Substitutions in a minibinder against a Leptospira replicative DNA helicase

The target was this sequence from the replicative DNA helicase of Leptospira interrogans: MQSDSLYEPESEKAFLGFLLLKGADNLIDIPVAPEDFYVDLHRRVYRAIGDLVDKRITIDPVSVLNFLKENSLLKDEEKEFNYIYSLYRDTVVTQPLAYYAVRIKRFSERRMYSKILQESLELIRKEPGDNESVFNTVEKILPKFPET

The starting design was a 90-residue minibinder: SETEQTVTVTDENGKKRRFNAKIKREGDTITVTLTDLKTKKESTVTIKPEDPIEKISDDIVFFEVVKDGYKVVLFQKGDTLHLAVLKASQ

This is the structural model for those sequences.
């Protein structure tokens, strides 16, 4: 999987692998939401982990699988389980959970900023109004940038 | 030792069904008995040491076996045991 300035799948794998290997103590202190993940399956796995924590169910690849199955959140059960199990078996934990969380959040915010800028450029190029109308619309979009 | 839990199984038509799973360990053999909670029909899967199993540590075990078109997966850590059944890819 290629690295890009807008996503880093390896940090997402390491974060989830950490949770599968070591548990999810103090996730409330970690400022990462499922929507911050770039890879769709990683979003679904993190949602599952959050719900398992809320229900006080021990986190492992099979408990995650069961949550996803029961909620119809798997697109290919066998292939996606094999991937989830590989997160457990192949992850080498060399950093604290917060290290990976910072990177996930960083790229998530870059993607949001990039999207807002692209939408602004599209409005400027394509909106047929006068300049005041177009710039007012862009200005409303810009205040939605995430705060640091 | 013997444990029980409820699992969801996807049948050959993609329909989800609930089963009671009884898991009995006798020596190196694990027997999983699935009882359909609606029809009460039973199916048994036996996991033996020659099956693709993985002992990760002294108290962490992963089992995976394909029987009758289903993949049975089991993760055990200490007293905690989770089992799932998948439709096998074939």
């Amino acid at each position: 999987m290629q690295s890009d300035s807008l996503y880093e799948p390896e940090s997402e794998k390491a974060f989830l692998g950490f949770l599968l290997l070591k548990g999810a103590d103090n996730l409330i202190d970690i400022p990462v939401a499922p929507e911050d993940f770039y890879v769709d399956l990683h979003r679904r796995v993190y949602r599952a982990i959050g719900d398992l924590v809320d229900k006080r169910i021990t986190i492992d690849p099979v408990s995650v699988l069961n949550f996803l199955k029961e909620n119809s959140l798997l697109k290919d059960e066998e292939k996606e389980f094999n991937y989830i199990y590989s997160l457990y078996r192949d992850t080498v934990v060399t950093q604290p959970l917060a290290y990976y969380a910072v990177r996930i959040k960083r790229f998530s915010e870059r993607r949001m900023y990039s999207k807002i800028l692209q939408e602004s450029l599209e409005l400027i190029r394509k909106e047929p109004g006068d300049n005041e109308s177009v710039f007012n619309t862009v200005e409303k979009i810009l205040p939605k940038f995430p705060e640091t | 030792s013997e444990t029980e839990q409820t699992v969801t199984v996807t049948d050959e038509n993609g329909k989800k069904r609930r089963f009671n799973a009884k898991i009995k360990r006798e020596g190196d053999t694990i027997t999983v008995t699935l009882t359909d909670l609606k029809t009460k029909k039973e199916s048994t899967v036996t996991i033996k040491p020659e099956d693709p199993i993985e002992k990760i540590s002294d108290d962490i075990v992963f089992f995976e076996v394909v029987k009758d078109g289903y993949k049975v997966v089991l993760f055990q850590k200490g007293d905690t045991l989770h089992l799932a059944v998948l439709k096998a890819s074939q």

The site was mostly helical, with hydrophobic and aromatic target residues (L21, P61, V62, L65, F81, Y85, Y88) alongside polar and charged ones (D60, N66, K69, E77, E78, R89). The binder met it mainly with strands 5 to 8. Nothing here was measured: the structures and the effects of substitutions all came from computational prediction. Each trial modified the best design so far, called the parent, and numbered positions are the binder's.

Trial 1. The substitutions were A to I at position 84, which rested against target L65, and A to G at position 88, which grazed target E78. The variant was predicted to bind far more weakly, and no reliable complex emerged. Isoleucine may have crowded a space suited to alanine, though the flexible glycine could also have contributed.

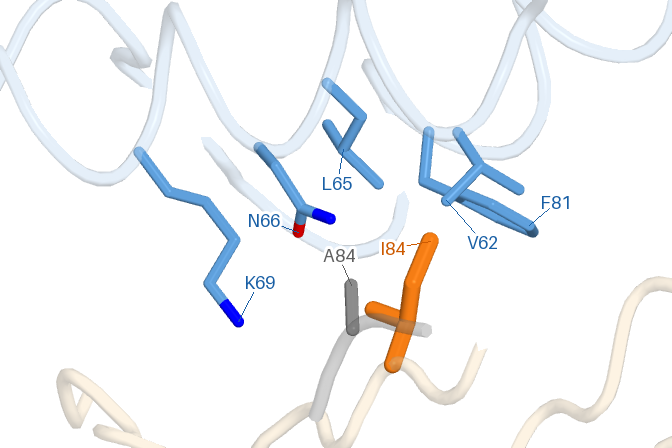
A to I at position 84 near target V62, L65, N66, K69 and F81, with the old side chain gray, the new one orange and target residues blue. In every panel, a dashed line is a polar contact in that particular model; the text goes by what most predictions agree on, which may be fewer bonds.

Trial 2. This trial combined S to H at position 57, F to L at position 75 and L to V at position 83. Binder S57 had no lasting contact, F75 lay against target D60, P61, V62 and Y88, and the L83 backbone hydrogen-bonded to target N66. Together they were predicted to impair binding. Positions 75 and 83 kept their partners and histidine reached target L21, while binder L86 lost target E77. These small shifts revealed no clear cause.

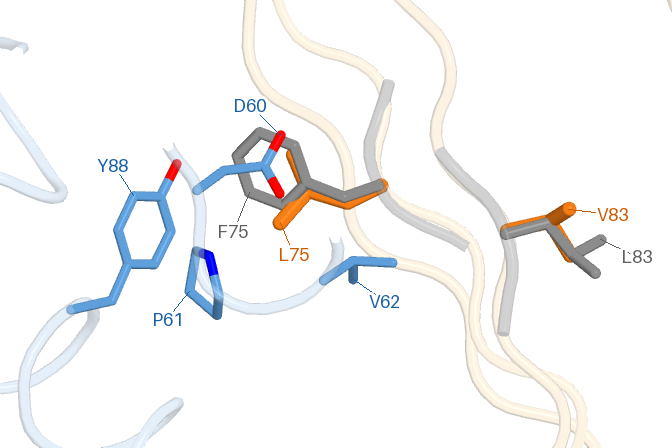
F to L at position 75 and L to V at position 83, with target D60, P61, V62 and Y88.

Trial 3. I to T at position 60, which brushed target Y88, accompanied F to L at position 75, over target D60, P61, V62 and Y88. Predicted binding was essentially unchanged, and the parent stayed. Threonine remained marginal, and leucine kept every partner except P61, suggesting that a smaller hydrophobic group could cover much of this patch.

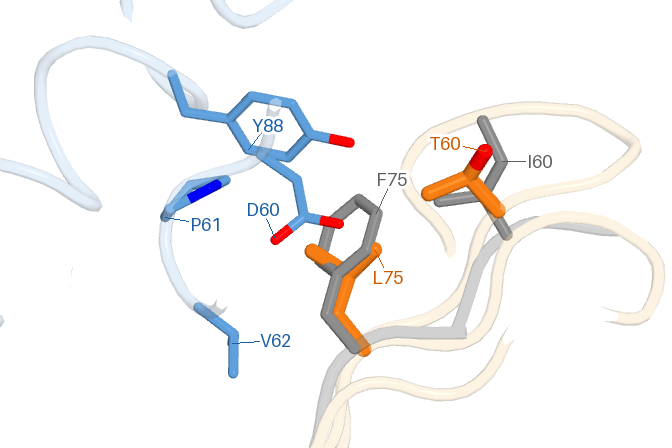
F to L at position 75 and I to T at position 60, with target D60, P61, V62 and Y88.

Trial 4. F to Y at position 75, on that same patch, was paired with L to K at position 83, whose backbone bonded to target N66. The pair was predicted to impair binding severely, leaving no trustworthy placement of the binder. A buried hydroxyl could have been costly, as could a charge replacing a hydrophobic strand residue.

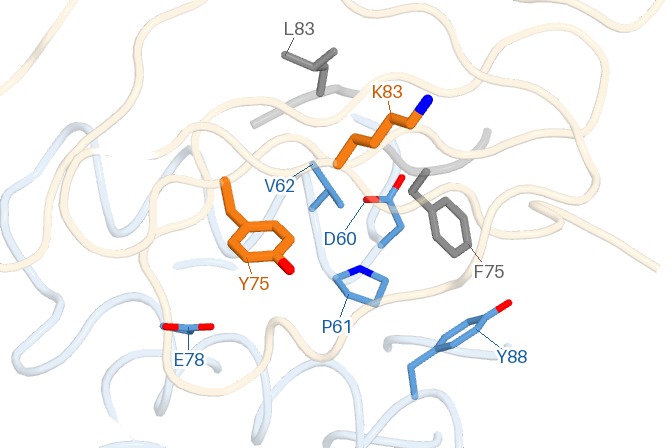
F to Y at position 75 and L to K at position 83, laid onto the parent's pose, with target D60, P61, V62, E78 and Y88.

Trial 5. The changes were K to H at position 16, barely within reach of target S72, and F to H at position 75, against target D60, P61, V62 and Y88. This design was predicted to bind more weakly. Binder H16 hydrogen-bonded to target S72, and H75 to target D60 and Y88, but packing on P61 disappeared. The new bonds may not have repaid the cost of stripping water from a polar ring.

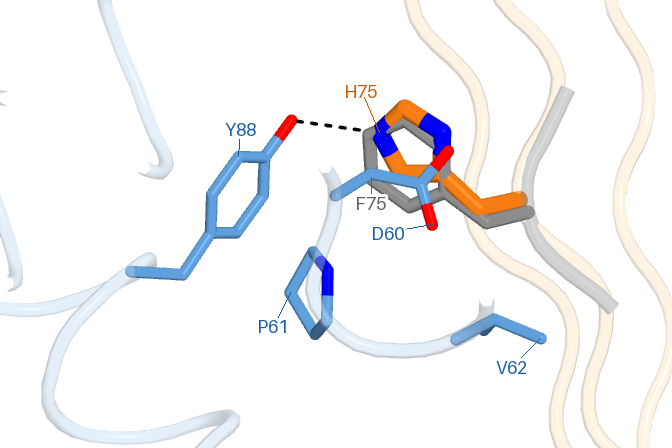
F to H at position 75, with target D60, P61, V62 and Y88.

Trial 6. Three residues without lasting target contacts were replaced: K to E at position 38, S to H at position 57 and K to R at position 77. The variant was predicted to bind more tightly and became the parent. Binder E38 still made no steady contact. H57 settled against target L21 and Y88 and hydrogen-bonded to the backbone of target Y88 and R89. R77 also met target L21 and bonded to the backbone of target L20, L21 and I59; arginine's guanidinium can donate to several carbonyls at once. Binder I56 and D59 gained bonds to target Y88. This network probably outweighed the loss of binder E54's salt bridge to target R89 and binder F62's packing on target F81 and Y85. No single substitution could be credited, and H57 had also appeared in the unfavorable trial 2.

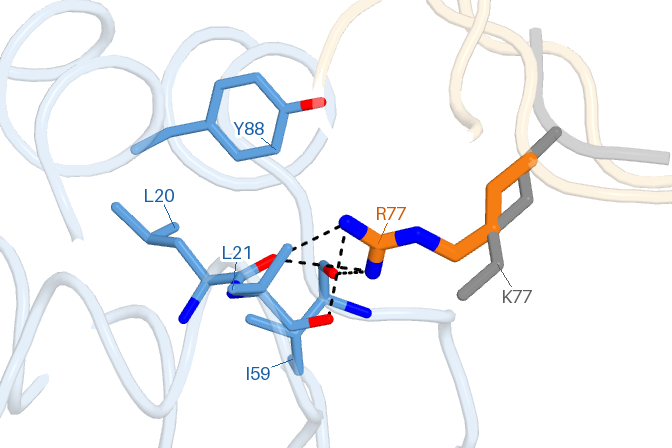
K to R at position 77, with target L20, L21, I59 and Y88.

Trial 7. I to V at position 56 altered a residue lying on target Y88 and R89, its backbone bonded to Y88. H to T at position 82 replaced one that met target T58, D60, V62 and S63 and hydrogen-bonded to D60. The two were predicted to improve binding and were carried forward. Valine preserved all its predecessor's contacts, while threonine kept the D60 bond and the packing on V62 and S63. Smaller, beta-branched side chains may have suited the strands, since added contacts did not explain the gain.

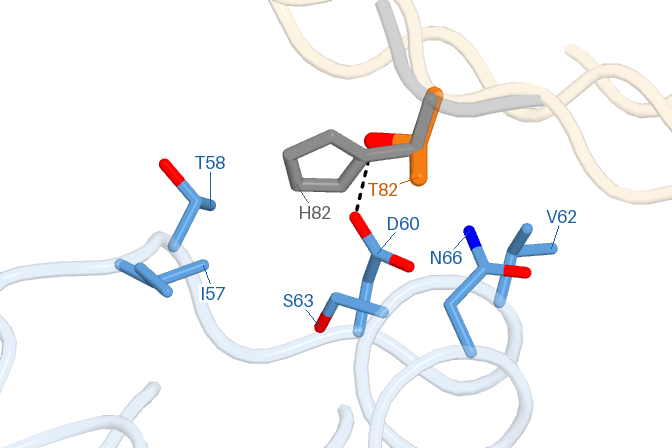
H to T at position 82, with target I57, T58, D60, V62, S63 and N66.

Trial 8. This trial made E to D at position 54, L to V at position 83 and A to P at position 88. The old residues respectively grazed target Y85, bonded through the backbone to target N66 and grazed target E78. Weaker binding was predicted. Only the faint E78 contact vanished, which offered little explanation.

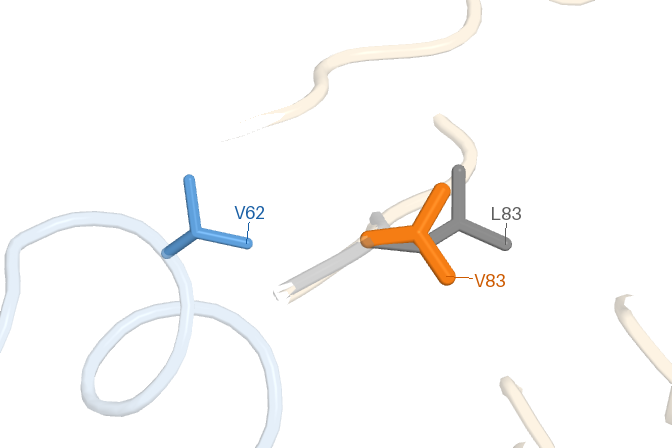
L to V at position 83, with target V62.

Trial 9. V to W at position 61, which lay against target Y85, joined F to L at position 75, over target D60, P61, V62 and Y88. The variant was predicted to bind much more weakly. Tryptophan found no steady partner, leucine lost P61 and V62, and binder V56 and H57 lost contacts with target Y88. Because leucine had been tolerated in trial 3, the bulky tryptophan seemed the likelier source of disruption.

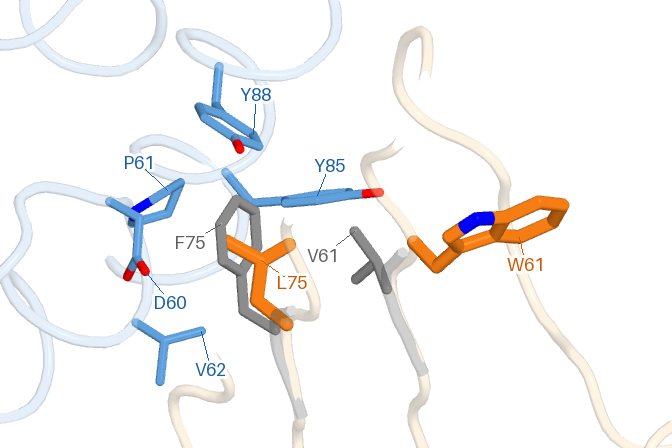
F to L at position 75 and V to W at position 61, with target D60, P61, V62, Y85 and Y88.

Trial 10. The substitutions were E to D at position 54, just touching target Y85; V to I at position 73, against target F81; and F to L at position 75, on the patch around target V62. The design was predicted to bind about as tightly as the parent, which was retained. Aspartate only brushed target R89, while isoleucine and leucine kept their predecessors' partners, apparently preserving enough hydrophobic cover.

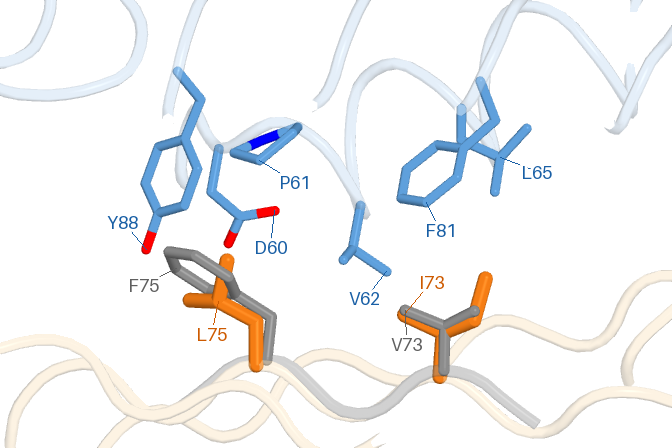
F to L at position 75 and V to I at position 73, with target D60, P61, V62, L65, F81 and Y88.

Trial 11. E to D at position 54, at the fringe of target Y85, was combined with L to V at position 83, backbone-bonded to target N66. They were predicted to impair binding. Aspartate made no lasting contact, and the N66 bond survived. Aspartate's tolerance in trial 10 cast suspicion on valine, perhaps because leucine helped support the binder's own strand.

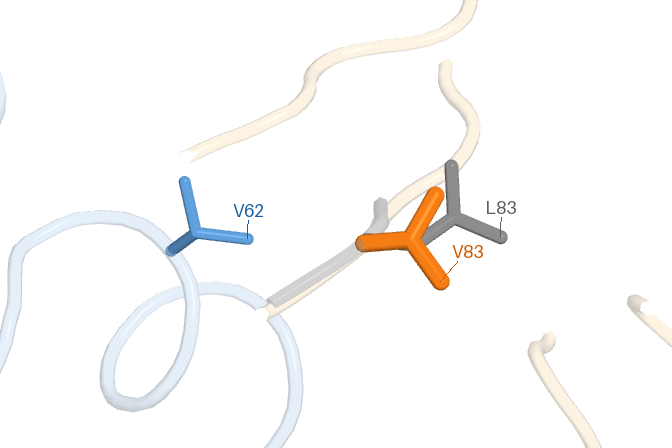
L to V at position 83, with target V62.

Trial 12. The variant carried F to P at position 75, L to F at position 83 and V to I at position 85. The first site covered the patch around target V62, and the other two made backbone bonds to target N66 and K69, respectively. It was predicted to bind far more weakly and could not be placed with confidence. Proline lacks a backbone NH and could have broken strand 7, although the other changes remained suspects.

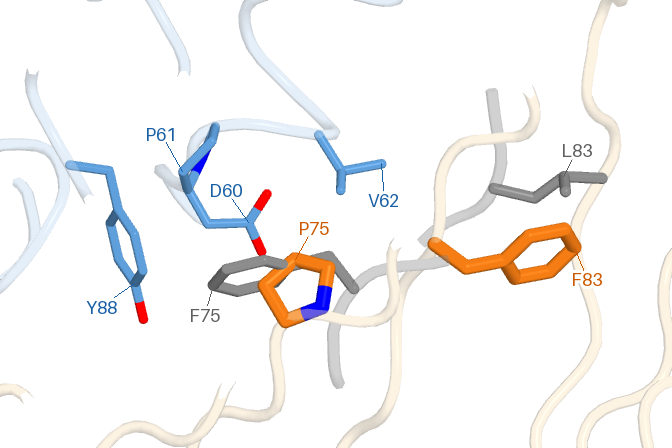
F to P at position 75 and L to F at position 83, with target D60, P61, V62 and Y88.

Trial 13. V to I at position 7, which had no steady contact, came with V to I at position 73, against target F81. The prediction showed no appreciable change in binding, so the parent stood. Binder I7 grazed target K69 and I73 stayed on target F81. Each site seemed to have room for an extra carbon without gaining from it.

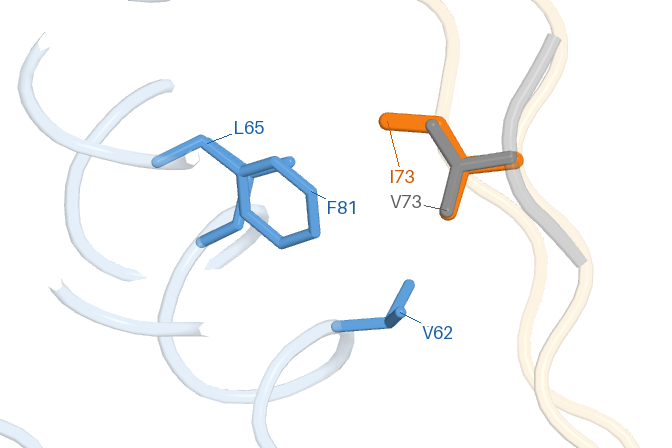
V to I at position 73, with target V62, L65 and F81.

Trial 14. V to I at position 7 was tried with Q to E at position 76; neither old residue held a target contact. The pair was predicted to bind more weakly. Neither replacement gained a partner, and binder T80 lost target T58. Given trial 13, the added negative charge was the likelier cause, though the contacts supplied no clear mechanism.

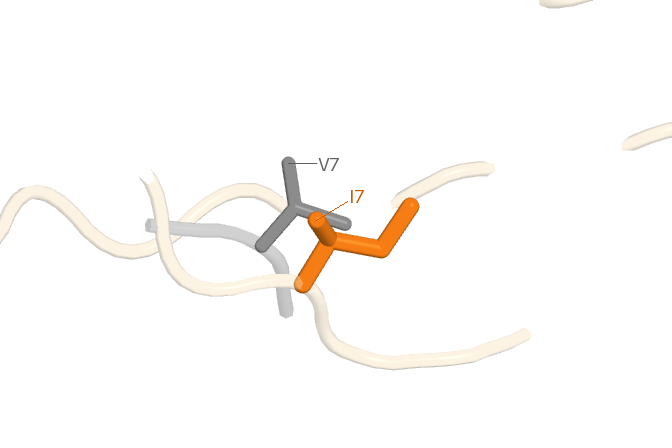
V to I at position 7, with no target residue close enough to draw.

Trial 15. This trial joined V to I at position 56, against target Y88 and R89; L to V at position 83, backbone-bonded to target N66; and A to L at position 88, grazing target E78. The combination was predicted to impair binding. Positions 56 and 83 kept their contacts, and the new leucine packed against target E78. The contacts did not account for the decline, but every variant with valine at position 83 had now fallen short of its parent.

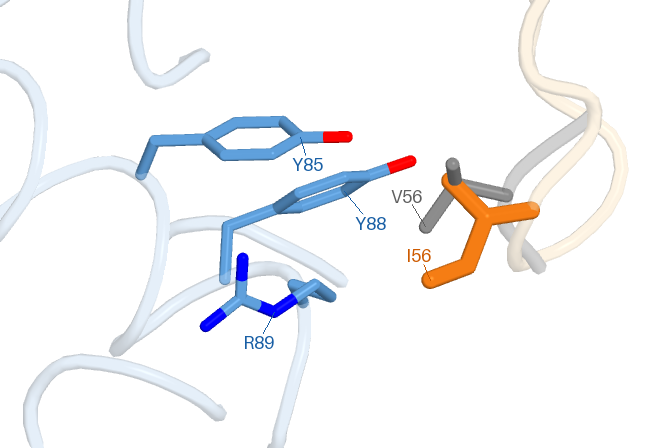
V to I at position 56, with target Y85, Y88 and R89.

Trial 16. D to E at position 59 altered a residue that touched and hydrogen-bonded to target Y88. With it came F to L at position 75, also touching target Y88, and A to L at position 88, near target E78. Much weaker binding was predicted. Although binder L88 packed on target E78, positions 59 and 75 both lost target Y88, and binder R77 lost its packing on target L21. The longer glutamate may have misplaced its carboxylate and loosened this network.

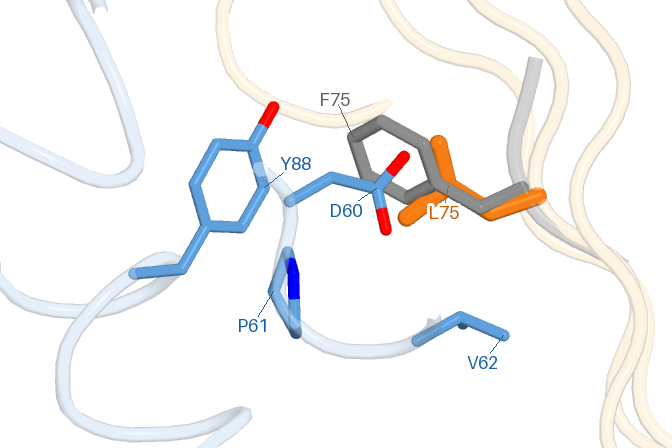
F to L at position 75, with target D60, P61, V62 and Y88.

Trial 17. T to R at position 80, against target T58, was paired with L to K at position 86, against target L65, E77 and F81. The variant was predicted to bind more weakly. Arginine hydrogen-bonded to target T58 and lysine formed a salt bridge with target E78, but leucine's packing was gone. Binder F63 and V73 also lost target F81, and binder A84 lost target L65. The polar gains probably could not replace this hydrophobic cluster.

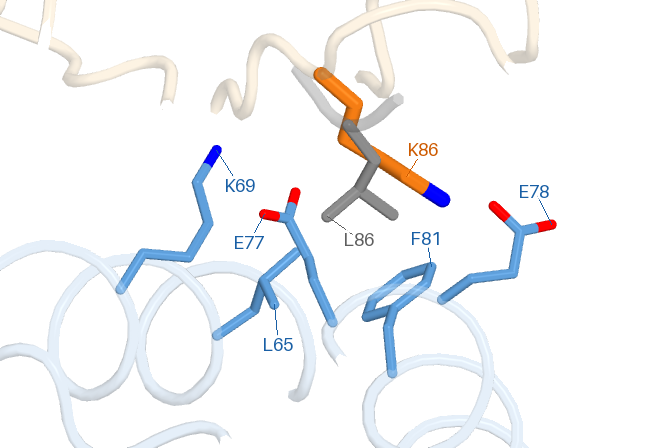
L to K at position 86, with target L65, K69, E77, E78 and F81.

The best design overall came from trial 7 and included the substitutions from trial 6. It had a confidently modelled interface and was predicted to bind far more tightly than the starting design: SETEQTVTVTDENGKKRRFNAKIKREGDTITVTLTDLETKKESTVTIKPEDPIEKVHDDIVFFEVVKDGYKVVLFQRGDTLTLAVLKASQ

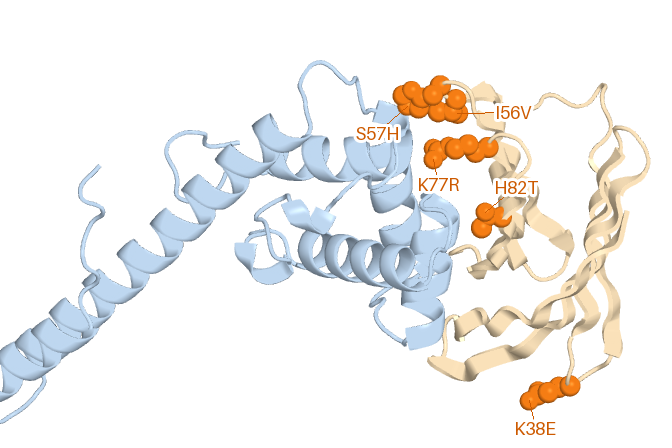
The final complex, with the target pale blue, the binder pale orange and side chains that differ from the start as orange spheres.

The predictions favored a binder that combined polar anchors with compact hydrophobic packing. Around target L21 and Y88, they favored hydrogen-bonding side chains of suitable reach: binder H57, D59 and R77, beside a small hydrophobic V56. The patch around target V62 suited a nonpolar residue at position 75, phenylalanine or sometimes leucine, with a small polar T82 bonding to target D60. Target L65, F81 and Y85 were covered by binder V61, F63, V73, A84 and L86. Along strand 8, the backbone at positions 83 and 85 bonded to target N66 and K69, and leucine was the preferred side chain at 83.

Since substitutions always came in groups, the cautions remain inferences. The predictions argued against added bulk at positions 61 and 84, polar residues or proline at 75, a longer acid at 59, a negative charge at 76, and trading hydrophobic packing at 86 for a salt bridge.